# Recognition of Leptospira ribosomal protein uL1 by a minibinder

The target was large ribosomal subunit protein uL1 from Leptospira borgpetersenii serovar Hardjo-bovis.

Target sequence: MQRGKKYKALKEKVDSTKFFNIDQAVELAKSTSYTKFDGTVEIATKVDYKSLQNIRGTISLPHGNGKKVRVLVFCKGDKQNDAKAAGAEFVGDMDLIEKVAGGWTDFDACVATPDMMKDVGKLGPILGRKGLMPKPKAGTVTTDVAKAVNELKSGRVEYRPDKGGVVHLGVGKVSFDNAKLVENIRTVVQTLMRDKPSDAKGDYLKTFSVSPTMGVGVKVDVKELVNTSI

Starting binder sequence: SEDEEEFIGLVVYFALDELSEDELEEKAKEFFSEEELEEFFKLDFQEKVYVLAEKINKQGKGEKVIEDFIDNGDKDVKEIYEIYYEIFFN

Here is the predicted structure of the unmutated complex.
Amino acid sequence: MQRGKKYKALKEKVDSTKFFNIDQAVELAKSTSYTKFDGTVEIATKVDYKSLQNIRGTISLPHGNGKKVRVLVFCKGDKQNDAKAAGAEFVGDMDLIEKVAGGWTDFDACVATPDMMKDVGKLGPILGRKGLMPKPKAGTVTTDVAKAVNELKSGRVEYRPDKGGVVHLGVGKVSFDNAKLVENIRTVVQTLMRDKPSDAKGDYLKTFSVSPTMGVGVKVDVKELVNTSI
Amino acid sequence: SEDEEEFIGLVVYFALDELSEDELEEKAKEFFSEEELEEFFKLDFQEKVYVLAEKINKQGKGEKVIEDFIDNGDKDVKEIYEIYYEIFFN
């Protein structure tokens, strides 16, 4: 019951009826973090739209989210050196194809050069099911492997609302400077508003909250946040 | 040829991946029985894309599916076809 007592005590100290600006909310949310590890700062925002299943996209966080992304690159020759220099964890050509074909998928993202795609395409049963297939429109089928690796490691995150219409995103770690967390959050808001369907009515983002992992959620004045972020 | 079959299979996969989940589920009704659809609807989005693409390609209907999308003016599928044609054959 140790976790429940700490959480309940912190929750009683946070006025659930009060709305904060984003700077105050980030500071307060971080102050309620009670875990000994460096927790994730999350946002939750409710989207108001008729067809929630059709809302999805990606957001590039300017300061990353603190998660490590293990990148695999399929490429030949000198491009392997470029991929390794950019920080790719796994780099190779046909030997790496065979390893993945054997069922090994201990990586988080995948890049391929076009001349590898005939062979990478044969991995569809494995990569496709896990959402790891390189895609030209996503920039993960490219001759510029260093750029693709850098972009994947820089904090690009996908979003989709849950059944209740709430988008949940990790925007950094408790150890991040408040300014970095605020800038990441404003980028989330900017991207969500840019991706807003043209036929959406009224206020698209209904609620907005910030919380650390296993910590207390802090409510944000969503109208003020949107107006100062656009 | 084998290259052409692999090309078509990959284009089908990426064309379906561009659909919304609603569009994907509607398309799936063309290829699955009602019993199969019950299991299909339980899958997450990425698994739905793969499973439907596999079904289409196993039935040898990949080229027809691509042509249907393009003939109905689907600019995204046409662009995907052209991109992958360049990758595979140029």

Nothing here was measured: every structure and every effect on binding is a computed prediction.

## The surfaces around target Arg129 and Lys137

The first mutant, Y50E in the binder's fourth helix, left predicted binding unchanged. Tyr50 had rested against target Gly124, Pro125 and Arg129, and glutamate still reached the proline and arginine. Trading the ring for a negative charge beside Arg129 brought no net benefit, and the starting design was retained.

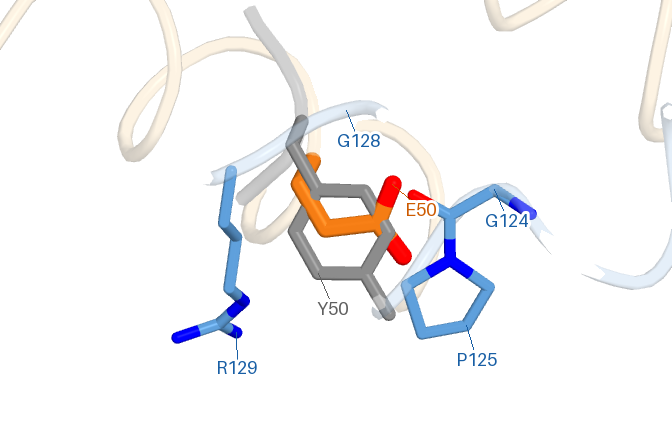
Y50E beside target Gly124, Pro125, Gly128 and Arg129, with the old side chain in gray, the new one in orange and target residues in blue. Dashes in these pictures mark polar contacts in a single prediction; the description keeps to bonds found in a majority of the models.

E18M, in the first helix, was predicted to be tolerated. Glu18 had only grazed target Arg56 and Lys137, and methionine found no lasting partner, so there was probably little to lose. The mutation was not kept.

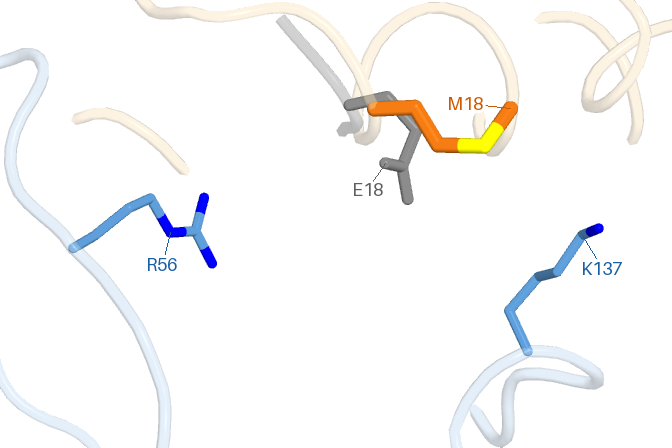
E18M with target Arg56 and Lys137.

Combining E21F in the second helix with Y50F gave neither a predicted gain nor a loss. Phe21 lay against target Lys163, whereas Glu21 had hardly reached the target. Phe50 preserved the tyrosine's contacts with target Gly124, Pro125 and Arg129, suggesting that the hydroxyl was dispensable. Neither mutation was carried forward.

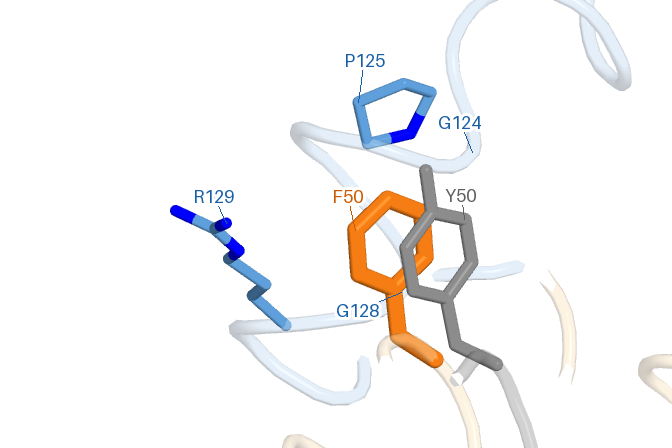
Y50F with target Gly124, Pro125, Gly128 and Arg129.

F14Y in the first helix, together with V51D in the fourth, was predicted to be advantageous. Phe14 had covered target Met133, Pro134 and Lys135; tyrosine lay along Pro134, Lys135 and Pro136 and added a hydrogen bond to the Pro134 backbone. Val51 had been at the margin of target Arg129, with which aspartate formed a salt bridge. Either new polar interaction could explain the gain, since the mutations were not tested apart. This mutant became the best design so far.

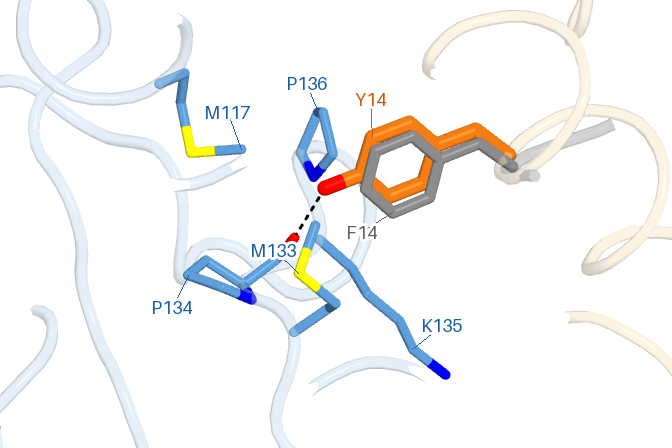
F14Y among target Met117, Met133, Pro134, Lys135 and Pro136.

On that background, D22T in the second helix and D51E together made no appreciable difference to predicted binding. Thr22 formed a hydrogen bond to the backbone of target Lys163, where Asp22 had lacked a regular partner. Glu51 maintained the salt bridge to target Arg129, but binder Glu47 lost its own. These changes may have offset each other, and the pair was set aside.

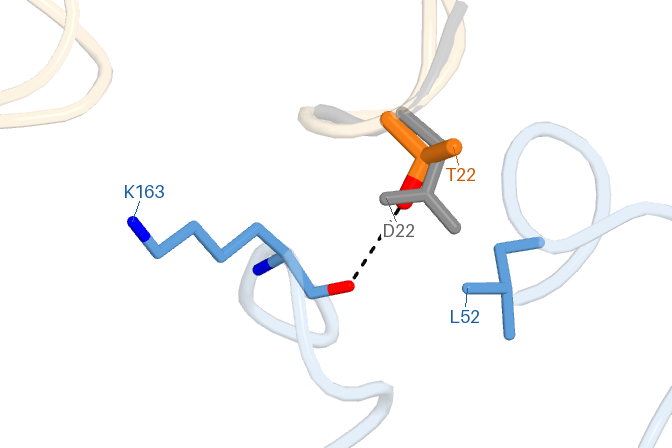
D22T near target Leu52 and Lys163, with the old binder superimposed on the new pose.

## The binder's first helix and its neighbors

The mutant carrying Y13L in the first helix and L43R in a loop showed a large predicted loss. Tyr13 had lain against target Gly128 and Met133, while Leu43 had skirted target Arg129. The mutant could not be placed reliably on the target and was discarded. Altered packing at position 13 or repulsion between the arginines may have contributed, but neither mutation could be singled out.

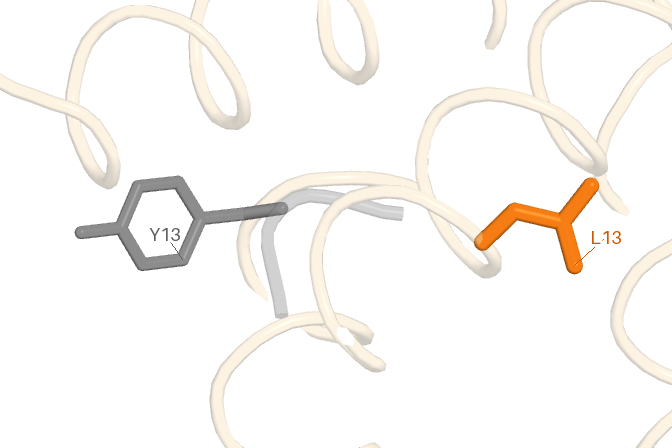
Y13L, with the old binder superimposed on the new pose and no target residue near enough to draw.

Predicted binding was unchanged by E18Q combined with D76Q in the sixth helix. In the best design so far, both acids formed salt bridges with target Lys137, and both glutamines made hydrogen bonds to it instead. Neutral polar partners apparently served this lysine about as well as charged ones. The acids stayed.

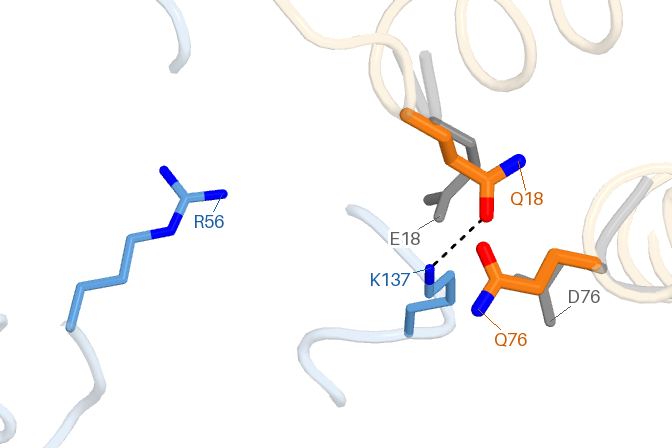
E18Q and D76Q with target Arg56 and Lys137.

D17E, which lengthened a first-helix side chain by one methylene group, was predicted to be damaging and was not kept. The salt bridge to target Lys135 survived, while a backbone hydrogen bond moved from target Arg56 to Arg160, and binder Glu6 and Phe45 lost contact with target Lys122 and Arg160, respectively. The preceding mutant had shed those same interactions without penalty, so the contacts did not readily explain the loss.

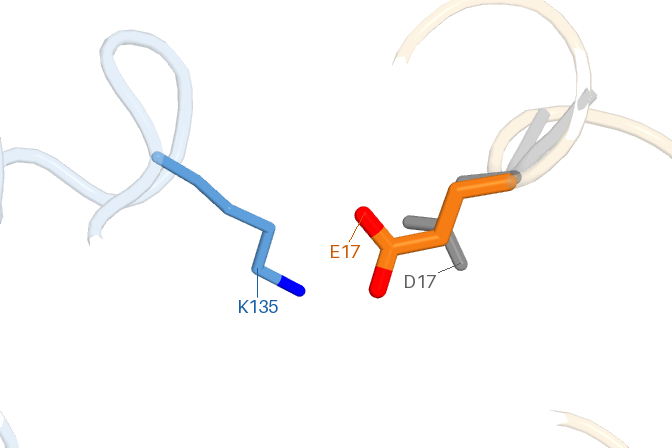
D17E beside target Lys135, with the old binder superimposed on the new pose.

E6L, near the start of the first helix, produced a large predicted gain. Glu6 had leaned on target Lys122 without forming a salt bridge, whereas leucine fitted against Lys118, Gly121 and Lys122. A glycine leaves a shallow hollow on a helix, and the hydrocarbon stems of flanking lysines can line it. That probably explains why a nonpolar side chain suited a site surrounded by positive charges. Leu6 joined the best design so far.

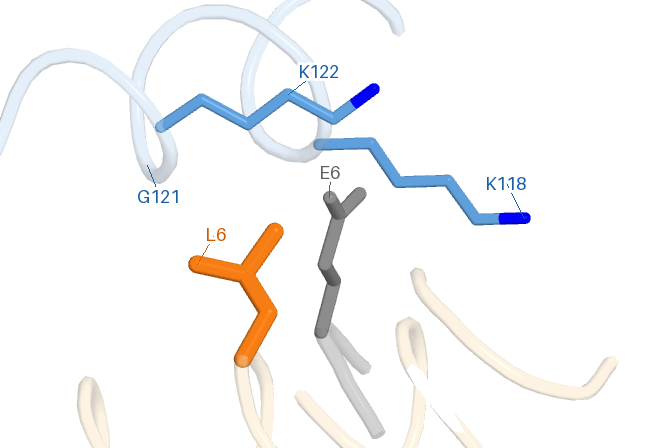
E6L with target Lys118, Gly121 and Lys122.

The Y13S mutant was about as likely to bind as that design, by the model. Serine gave up the tyrosine's contacts with target Gly128 and Met133, including a hydrogen bond to the Gly128 backbone. The binder shifted: its Leu6 drew away from target Lys118 and Gly121, while its Glu2 gained a salt bridge with target Lys122. The rearrangement may have compensated for the missing ring. Tyr13 was retained.

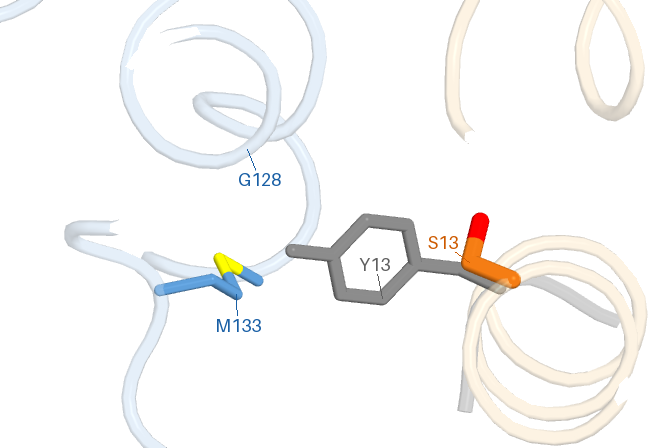
Y13S with target Gly128 and Met133.

## The target's Gly131 loop and the surrounding basic residues

Predicted binding improved with D3E, Q46N and Y84M, in the first, fourth and sixth helices. Glu3 kept the salt bridge to target Lys118 and also lay against that residue. Asn46 touched target Lys130 as well as Gly131, which glutamine had already reached. Met84 held the tyrosine's contact with target Pro136 but not that with Met117. A closer fit at position 3 or 46 was plausible, although the gain could be assigned only to the set. All three entered the best design so far.

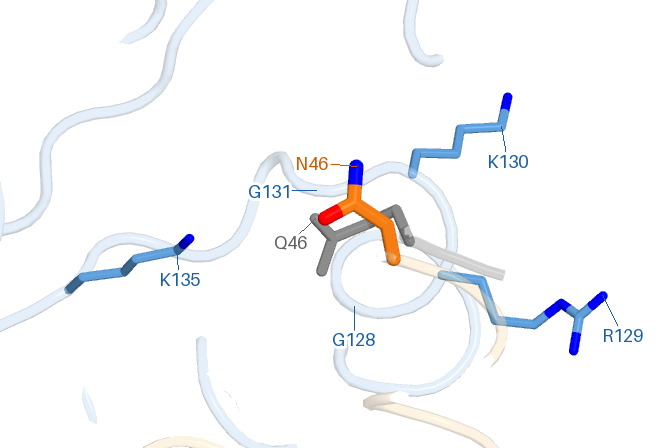
Q46N with target Gly128, Arg129, Lys130, Gly131 and Lys135.

L10F in the first helix, with F45Y and Y50F in the fourth, was predicted to be neutral. Phe10 extended the leucine's contact with target Gly121 to Met117 and Met133. Tyr45 settled against target Arg56 and Arg160 and hydrogen-bonded to Arg56, whereas Phe45 had merely brushed Arg160. Phe50 matched the tyrosine's contacts. Binder Leu6 and Tyr14 each lost some packing, perhaps cancelling the additions, and the mutations were not adopted.

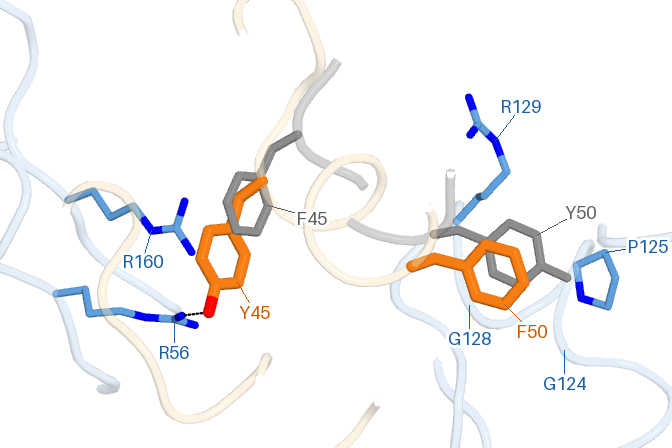
Y50F and F45Y with target Arg56, Gly124, Pro125, Gly128, Arg129 and Arg160.

With D51Y, predicted binding stayed level. Tyrosine replaced the salt bridge to target Arg129 with a hydrogen bond and close packing, while binder Glu47 lost its hold on that arginine. Arginine's flat, charged group can accommodate aromatic rings as well as carboxylates, which may explain the even exchange. Asp51 remained.

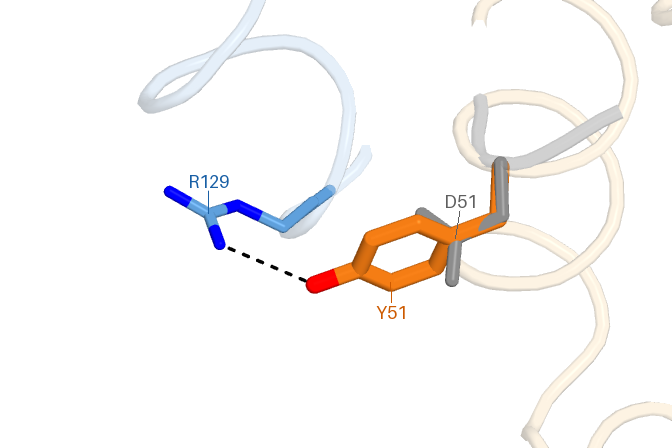
D51Y beside target Arg129.

Y13K made the design far less likely to bind, by the model, and was rejected. Tyrosine had covered target Gly128 and Met133, but with lysine no dependable arrangement of the complex emerged. Because serine had been tolerated earlier, removal of the ring seemed an insufficient explanation. More probably, a positive charge was poorly suited to a nonpolar patch bordered by the target's arginines and lysines.

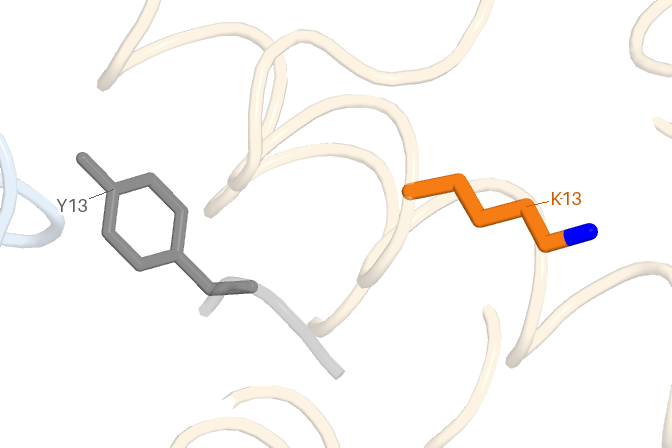
Y13K, with the old binder superimposed on the new pose and no target residue near enough to draw.

D17Q paired with E21Y was predicted to be tolerated. Gln17 stayed against target Lys135 without the salt bridge, and Tyr21 exchanged the glutamate's contact with target Lys163 for a glancing approach to Arg160. The charge at position 17 thus appeared unnecessary in this combination. Neither mutation was kept.

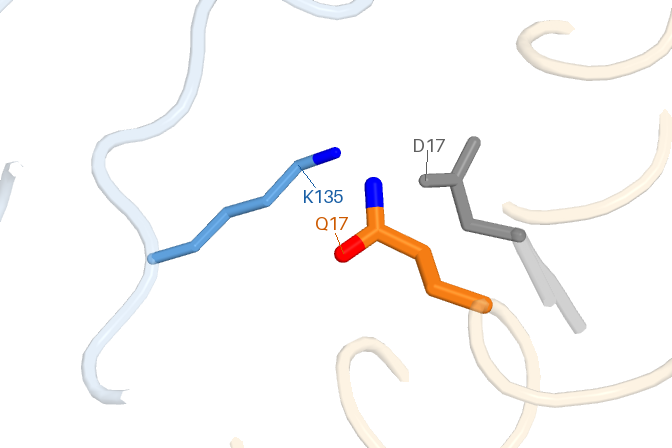
D17Q beside target Lys135.

## The interface as a whole

The best design overall carried D3E, E6L, F14Y, Q46N, V51D and Y84M. Its interface was modelled with confidence, and its predicted binding was greatly improved over that of the starting design.

Final binder sequence: SEEEELFIGLVVYYALDELSEDELEEKAKEFFSEEELEEFFKLDFNEKVYDLAEKINKQGKGEKVIEDFIDNGDKDVKEIYEIMYEIFFN

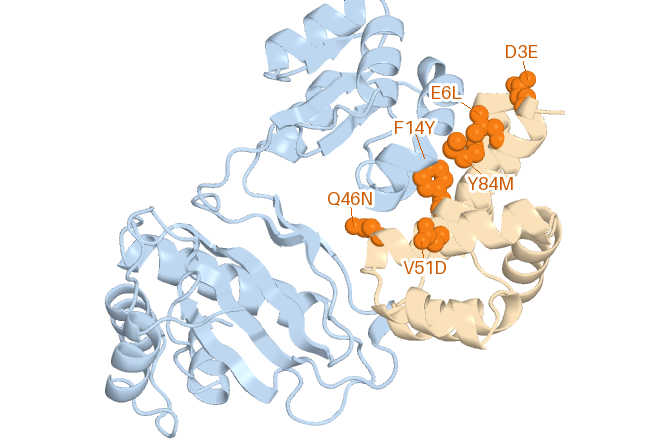
The final complex, with the target in pale blue, the binder in pale orange and side chains that differ from the start as orange spheres.

The predictions favored a binder that combined nonpolar packing with polar partners for the target's basic residues. The clearest preference was for leucine at binder position 6, against target Lys118, Gly121 and Lys122. Binder Tyr14, bonded to the target's Pro134 backbone, and Asp51, paired with target Arg129, were favored jointly, as were Glu3, Asn46 and Met84, facing target Lys118, Gly131 and Pro136, respectively.

Other binder sites were more permissive: position 50 accepted phenylalanine or glutamate, position 51 glutamate or tyrosine, and positions 18 and 76 glutamine. Added aromatic contacts did not by themselves ensure a predicted gain. The predictions argued against lengthening Asp17 to glutamate and, most strongly, against lysine at position 13 or the combination of Leu13 and Arg43.